Substitutions in a minibinder against a Geobacteraceae MarR family transcriptional regulator

Target, a MarR family transcriptional regulator from Geobacteraceae: MSPSDNRQLDIGKSVGFLLAKAYQRASLLFKETFEGHDLTPQQFGVLGFLWQEDGLSQSELSARSQIDRTTMGGLIDRLEKEGLVSRRSHPDDRRAYRICLTPRGKALQSELTPLAYSALAKLTAKLDPQEIETLKSLLEKLRS

Starting minibinder: MSFDERIRDFLRQAGPETLEEARGVAYYYLEYYGAEFNADFSSSGRLSFEEIERLLRLAEPVIRRYLEERQ

The two are predicted to dock like this:
């Protein structure tokens, strides 16, 4: 049987709609799991990049996260006010800053990592490990 | 600390409530930490997909005991 002659977008089956709904579910699970830590998903993401490599500049964080520099500046400001990061002078450029984890910001990694995996496990509960790896590969293609 | 003890401790910290969620937590734990348990493979710092699946099967009794103990 041939695919139907689709002259109209089936919005409910489109990749864009499905992606938006999966993201909405992921966001709700994050909010639920991180209740009591007063962190947004974007703030958690910034901490995540710094846990992998501390001392990144604002530009480097923007590039890795694909968050624009203005929004990134605000995220860093909020994290600094919360005592989780601090700005340090760049050794090669006095007008540049490195964003460094404070001792409290470093300690959050061990506290928050099990919670993050709990949220991810709920999101992917219906997927087996092979399906999870396939999904990651496809999503990498989409964001590149 | 043993393989069983480390998996159990991580499950307790993450707090999954269903078998599917607990398997997911164990999967993500092994993806990140599993190389520490695999002396037979190169210590590249990351396991292959097949190695993670093998360790996840070994973790199944620990996962099920964790869920039984939550009740």
């Amino acid at each position: 049987m041939s695919p139907s002659d689709n002259r109209q977008l089936d919005i409910g089956k489109s990749v864009g709609f499905l992606l938006a709904k999966a993201y909405q579910r992921a966001s709700l699970l994050f909010k639920e799991t991180f209740e009591g830590h007063d962190l947004t998903p974007q703030q958690f993401g910034v901490l995540g990049f710094l846990w992998q490599e501390d001392g990144l500049s604002q530009s480097e964080l923007s590039a890795r996260s694909q968050i624009d520099r203005t929004t990134m500046g605000g995220l860093i400001d909020r994290l600094e006010k919360e005592g989780l990061v601090s700005r340090r002078s760049h050794p090669d450029d006095r007008r540049a800053y490195r964003i460094c984890l404070t001792p409290r910001g470093k300690a959050l990694q061990s506290e928050l990592t099990p919670l993050a995996y709990s949220a991810l496990a709920k999101l992917t509960a219906k997927l087996d490990p092979q399906e999870i790896e396939t999904l990651k590969s496809l999503l990498e293609k989409l964001r590149s | 600390m043993s393989f069983d003890e480390r998996i159990r401790d991580f499950l307790r910290q993450a707090g999954p409530e269903t078998l599917e969620e607990a398997r997911g937590v164990a999967y993500y734990y092994l993806e990140y930490y599993g190389a520490e348990f695999n002396a037979d493979f190169s210590s590249s710092g990351r396991l292959s997909f097949e190695e993670i699946e093998r360790l996840l099967r070994l973790a199944e009794p620990v996962i099920r005991r964790y869920l039984e103990e939550r009740q």

All structures and binding effects reported here, however plausible, are computed predictions rather than measurements.

1. The substitution p.Gly24Asn lies in binder helix 2, where Gly24 only grazes target Ala121. If it were made, binding would probably improve over that of the starting design. Asn24 rests against Ala121 and hydrogen-bonds to the target backbone at Thr124 and Leu127, suggesting that the amide supplies polar anchoring that glycine cannot. Binder Arg23, Tyr27 and Tyr28 also gain packing against target Pro129, Glu133 and Ile132, respectively. This mutant becomes the working design.

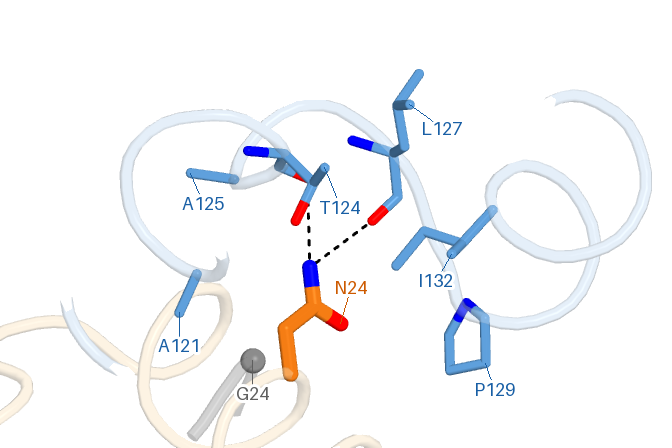
The p.Gly24Asn site, with the old residue in gray, the new side chain in orange and target residues, including Ala121, Thr124 and Leu127, in blue. Here and below, any dashes link polar atoms that lie close in one sampled model; the text counts only contacts that most of the models share.

2. In helix 2, p.Glu21Asp shortens a side chain that lies against target Lys122. The mutant is predicted to fall far short of the working design, and no reliable bound arrangement emerges. Because the charge is conserved, the reach of glutamate or its greater helix propensity may matter.

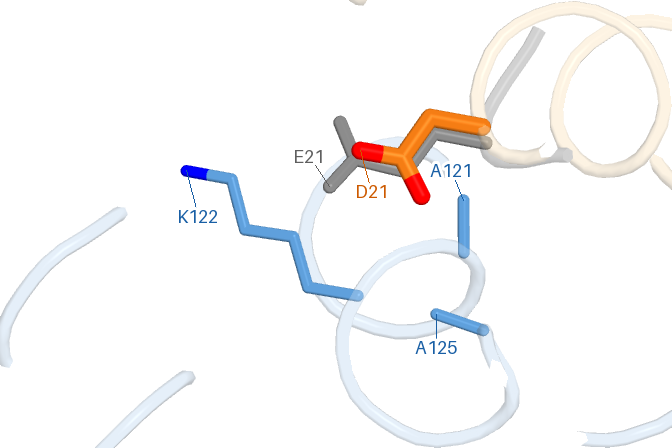
The p.Glu21Asp site with target Ala121, Lys122 and Ala125.

3. Also in helix 2, p.Arg23Val replaces an arginine that hydrogen-bonds to the backbone of target Leu127 and contacts Asp128 and Pro129. Relative to the working design, it is likely detrimental to binding. Val23 keeps only the Pro129 contact, and a new hydrogen bond from binder Asn24 to target Thr124 apparently does not offset the lost hold on the target loop.

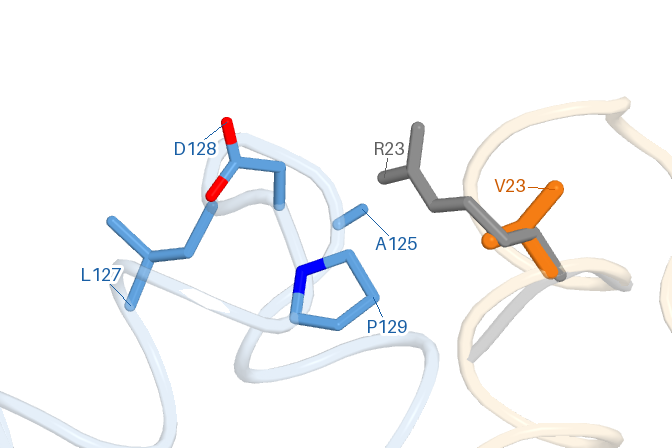
The p.Arg23Val site with target Leu127, Asp128 and Pro129.

4. With p.Asn24Ile, a hydrophobic group replaces the amide that touches target Ala121 and bonds to the backbone of Thr124 and Leu127. Binding would probably be compromised by this change. Ile24 contacts target Ala121, Pro129 and Ile132 but forms neither hydrogen bond, and binder Arg23 loses its packing against Pro129. Nonpolar contact seems a poor exchange for satisfying the target backbone.

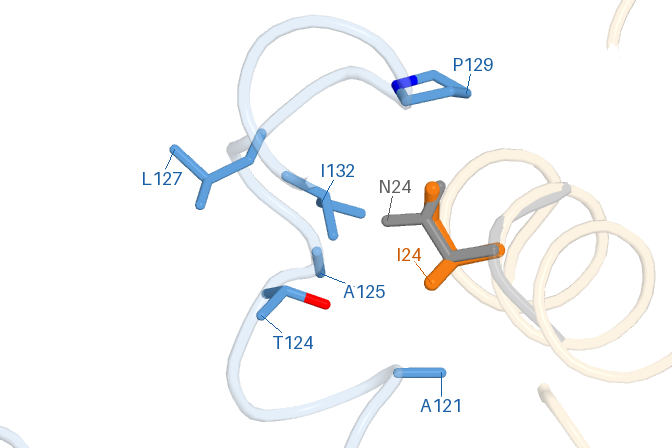
The p.Asn24Ile site with target Ala121, Thr124, Leu127, Pro129 and Ile132.

5. The substitution p.Arg23Met puts a long, uncharged side chain in place of the arginine spanning target Leu127 to Pro129. As modelled, the mutant underperforms the working design. Met23 makes no persistent target contact, although binder Asn24 gains a hydrogen bond to target Thr124. Length and flexibility appear insufficient without the guanidinium group.

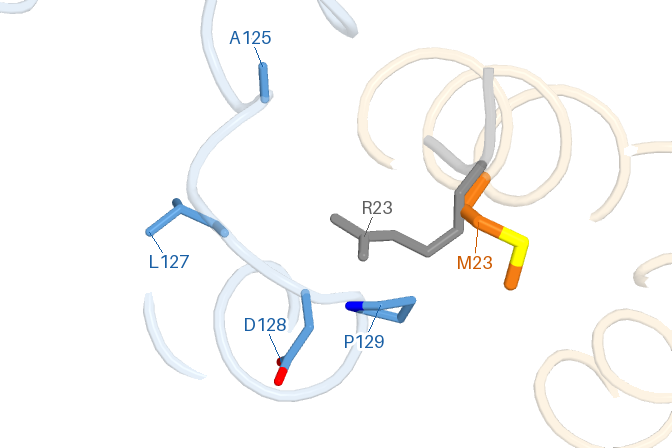
The p.Arg23Met site with target Leu127, Asp128 and Pro129.

6. In helix 2, p.Val25Leu enlarges a residue in marginal contact with target Tyr117, Ser118 and Ala121. It is likely about neutral for binding. Leu25 settles against Tyr117, and binder Asn24 and Leu56 gain contacts with target Ile132 and Pro129, respectively, while binder Phe10 loses target Thr113. These changes may cancel out, and the working design keeps Val25.

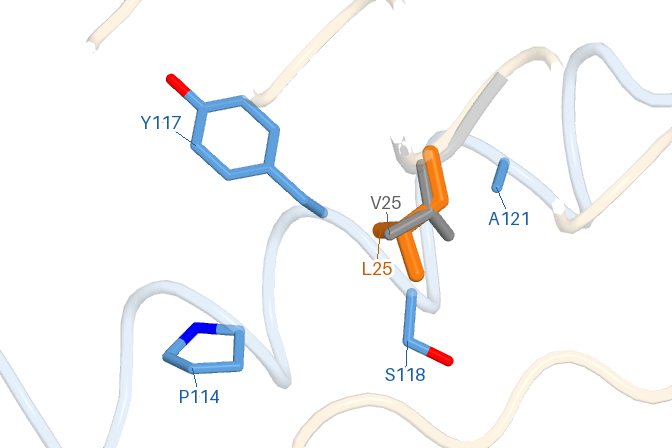
The p.Val25Leu site with target Tyr117, Ser118 and Ala121.

7. The substitution p.Tyr27Val removes a helix 2 phenol that covers target Pro129, Ile132 and Glu133 and hydrogen-bonds to Glu133. If it were made, binding would probably be severely compromised. The mutant cannot be placed on the target with confidence. Valine presumably offers too little surface to replace the ring, and it has no hydroxyl for the carboxylate.

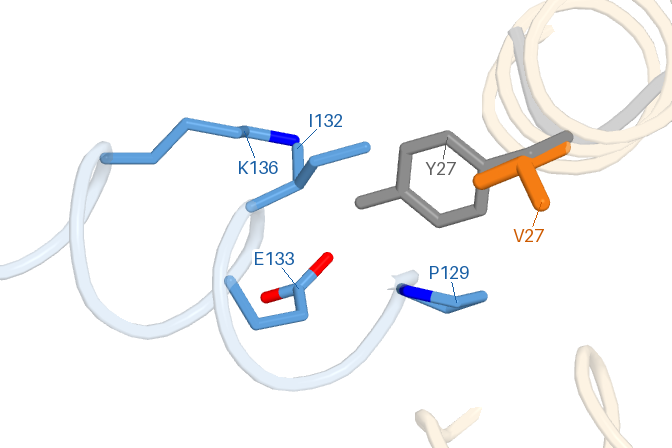
The p.Tyr27Val site with target Pro129, Ile132, Glu133 and Lys136.

8. With p.Arg23Phe, an aromatic ring replaces the arginine that bonds to the target Leu127 backbone and lies along Asp128 and Pro129. The mutant is predicted to underperform the working design by a wide margin, with no dependable binding geometry. Phenylalanine cannot supply that hydrogen bond, and its rigid bulk may also fit poorly beside the loop.

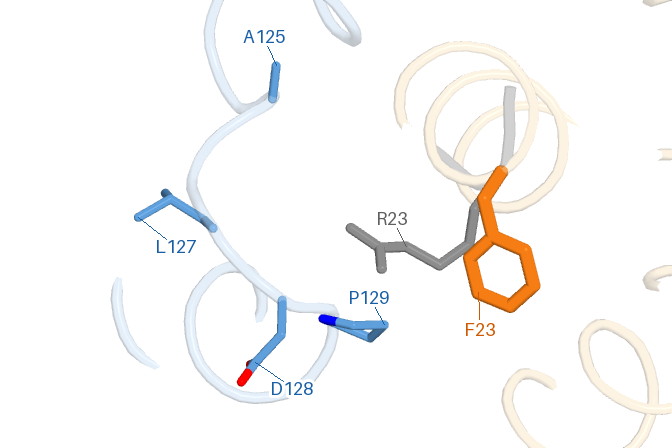
The p.Arg23Phe site with target Leu127, Asp128 and Pro129.

9. The substitution p.Arg23His introduces a polar ring where arginine meets target Leu127, Asp128 and Pro129. It is likely detrimental to binding relative to the working design. His23 holds no consistent contact with the target, which suggests that this position needs reach as well as a hydrogen-bond donor. Arg23 is retained.

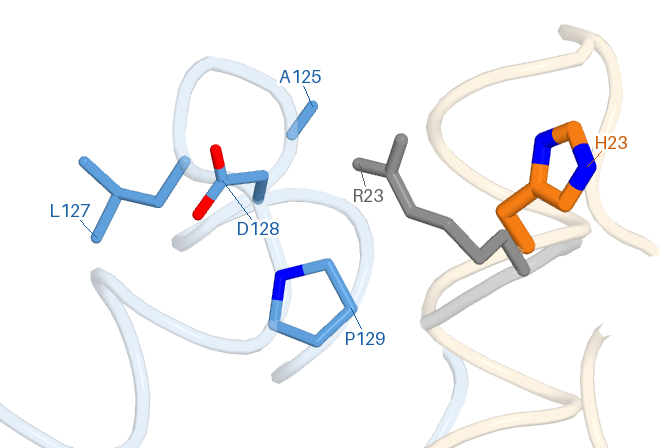
The p.Arg23His site with target Leu127, Asp128 and Pro129.

10. In helix 2, p.Tyr28Met replaces a tyrosine that sits among target Tyr117, Leu120, Ala121 and Ile132 and hydrogen-bonds to Thr124. Binding would probably be weakened by this substitution. Met28 retains only Leu120 and Ala121, and the binder shifts on the target. Binder Phe10 moves from target Thr113 and Pro114 to Ser118 and Ala121, and binder Gln13 from Pro114 to Ser118. A broad ring may be needed to fill this patch and keep the helices in register.

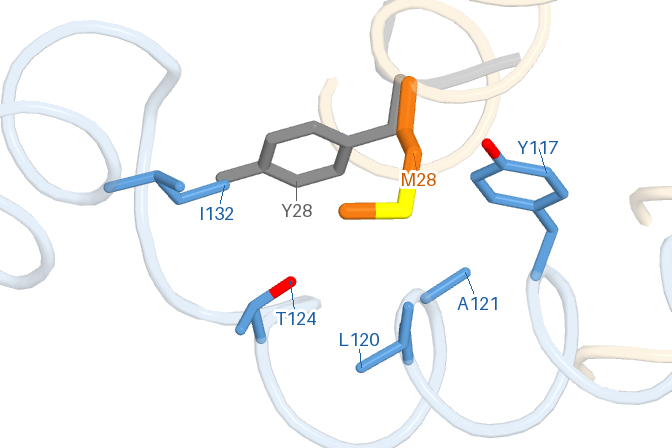
The p.Tyr28Met site, with the old binder superposed on the new pose, beside target Tyr117, Leu120, Ala121 and Ile132.

11. In helix 1, p.Ala14Arg alters a residue that touches target Pro114 and hydrogen-bonds through its own backbone to target Ser118. In the prediction, the mutant performs far below the working design and has no well-defined position on the target. The backbone bond implies a close approach, which probably leaves little room for arginine.

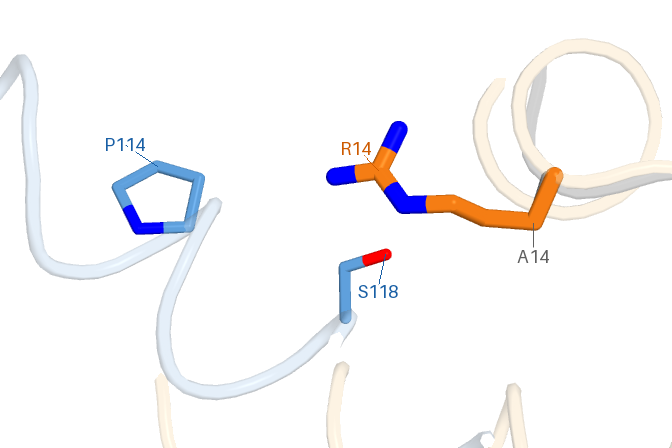
The p.Ala14Arg site, with the old binder superposed on the new pose, beside target Pro114 and Ser118.

12. The substitution p.Glu31Lys reverses the charge of a helix 2 residue that lies near the like-charged target Glu133 and forms a salt bridge with target Lys136. It is likely to be highly detrimental to binding, and no trustworthy complex is obtained. Turning the salt bridge into a repulsion plausibly outweighs any attraction to Glu133.

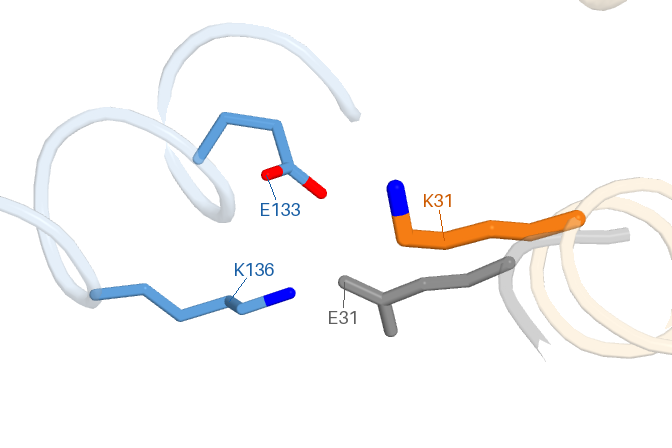
The p.Glu31Lys site with target Glu133 and Lys136.

13. In helix 2, p.Tyr32Ile replaces a tyrosine that hydrogen-bonds to target Gln109. If it were made, binding would probably be little changed. Ile32 leans on target Tyr117 instead, apparently trading a polar contact for a nonpolar one of similar value. The substitution is not carried forward.

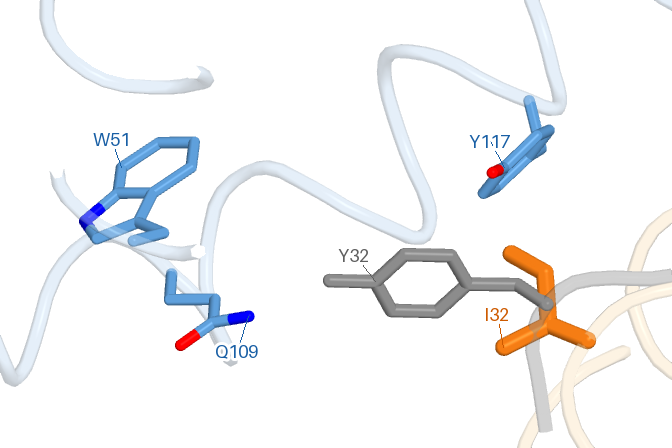
The p.Tyr32Ile site with target Trp51, Gln109 and Tyr117.

14. The substitution p.Tyr28Phe removes the hydroxyl that bonds to target Thr124 from the ring lying among target Tyr117, Leu120, Ala121 and Ile132. The mutant is predicted to outperform the working design and takes its place. Phe28 preserves the ring contacts, while binder Asn24 picks up a hydrogen bond to Thr124. Together with the methionine result, this suggests that the ring is the useful part and that Asn24 can serve Thr124 in place of the hydroxyl.

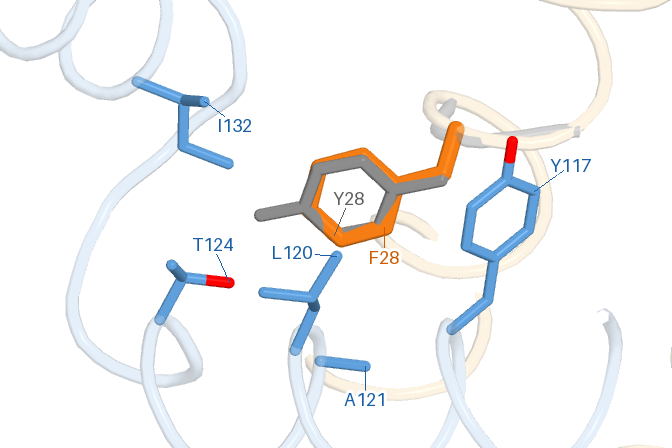
The p.Tyr28Phe site with target Tyr117, Leu120, Ala121, Thr124 and Ile132.

15. With p.Ala14Gly, the residue that touches target Pro114 and makes a backbone hydrogen bond to Ser118 has its methyl group removed. Relative to the working design, this is likely detrimental to binding. Gly14 keeps the hydrogen bond but loses the Pro114 contact, and its flexibility may also destabilize helix 1. Ala14 is retained.

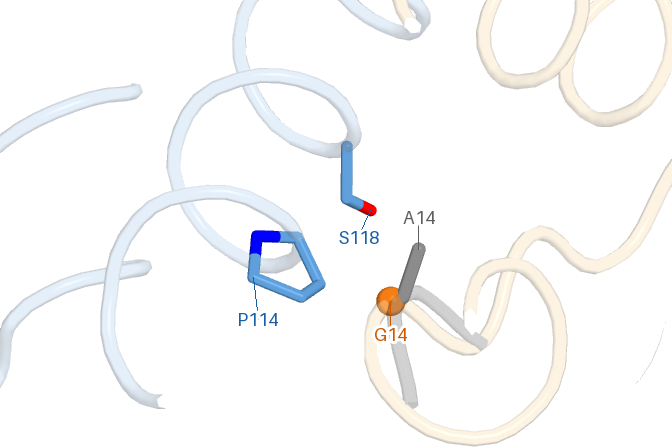
The p.Ala14Gly site with target Pro114 and Ser118.

16. In helix 1, p.Phe10Ile puts a branched aliphatic group in place of a ring contacting target Thr113, Pro114 and Tyr117. Binding would probably be improved, and the mutant becomes the working design. Ile10 keeps Pro114 and Tyr117, binder Val25 and Tyr29 close onto Tyr117, and binder Tyr27 gains a hydrogen bond to target Lys136. Meanwhile, binder Phe28 loses target Ala121, and binder Tyr32 its bond to target Gln109. The smaller side chain may let helix 2 seat better around Tyr117.

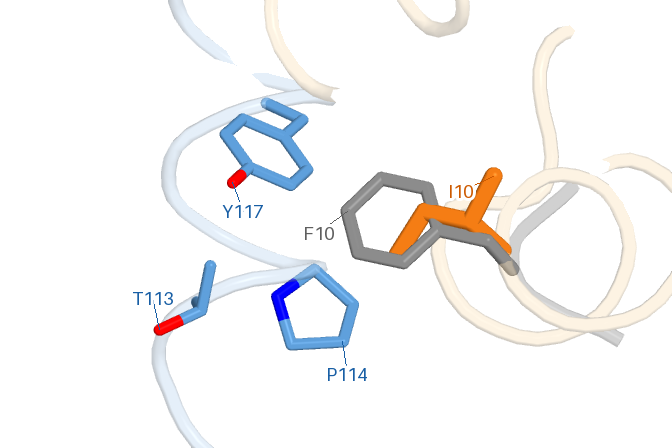
The p.Phe10Ile site with target Thr113, Pro114 and Tyr117.

17. The substitution p.Tyr32Glu introduces a carboxylate where the tyrosine now rests against target Gln52. As modelled, the mutant outperforms the working design and is adopted. Glu32 hydrogen-bonds to target Tyr117, whose hydroxyl is a good donor for a charged acceptor. That bond may be worth more than the Gln52 contact. The comparison with the neutral isoleucine mutant is indirect, because that one was assessed in an earlier background.

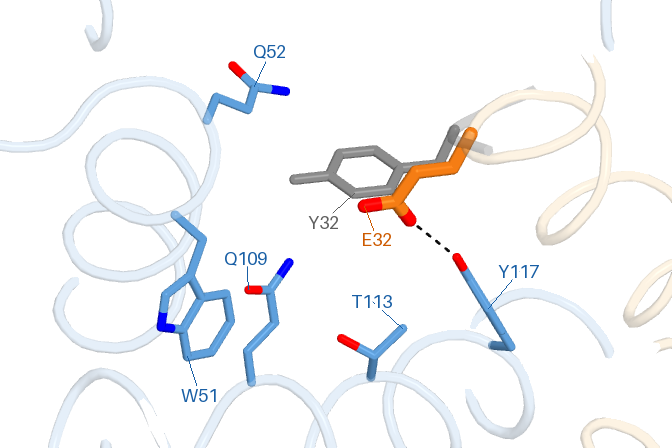
The p.Tyr32Glu site with target Gln52, Gln109 and Tyr117.

The best design overall is p.Phe10Ile/p.Gly24Asn/p.Tyr28Phe/p.Tyr32Glu. It is predicted to bind far better than the starting minibinder, and its interface is modelled with confidence.

Final sequence: MSFDERIRDILRQAGPETLEEARNVAYFYLEEYGAEFNADFSSSGRLSFEEIERLLRLAEPVIRRYLEERQ

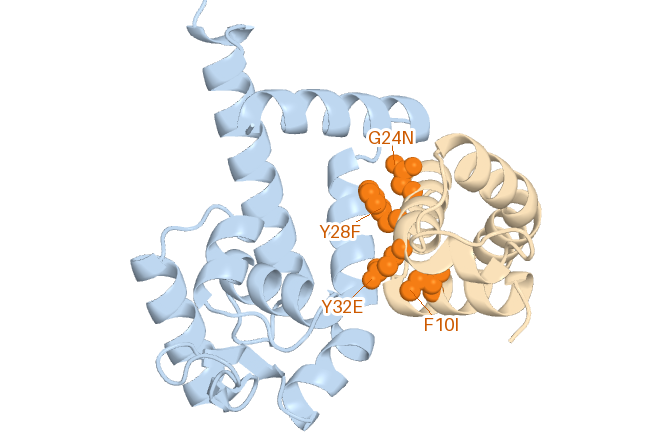
The whole final complex, with the target in pale blue, the binder in pale orange and the side chains that differ from the start as orange spheres.

The predictions favor a binder that combines fitted nonpolar packing around target Pro114 and Tyr117 with polar anchoring on the nearby loop and the helix after it. In binder helix 1, isoleucine is preferred to phenylalanine at position 10, and position 14 suits the small methyl group of alanine. In helix 2, position 28 favors a plain aromatic ring against target Tyr117, Leu120 and Ile132, and position 32 a carboxylate that bonds to Tyr117. Position 25 tolerates valine or leucine.

Along the target backbone at Thr124 and Leu127, the models favor hydrogen-bonding side chains of suitable reach, namely binder Asn24 and Arg23. On the following target helix, they favor binder Tyr27 for both packing and hydrogen bonds, and an acidic binder residue 31 opposite target Lys136. They disfavor hydrophobic replacements at binder positions 23 and 24, histidine at 23, loss of the ring at 27 or 28, arginine or glycine at 14, shortening of Glu21, and charge reversal at 31.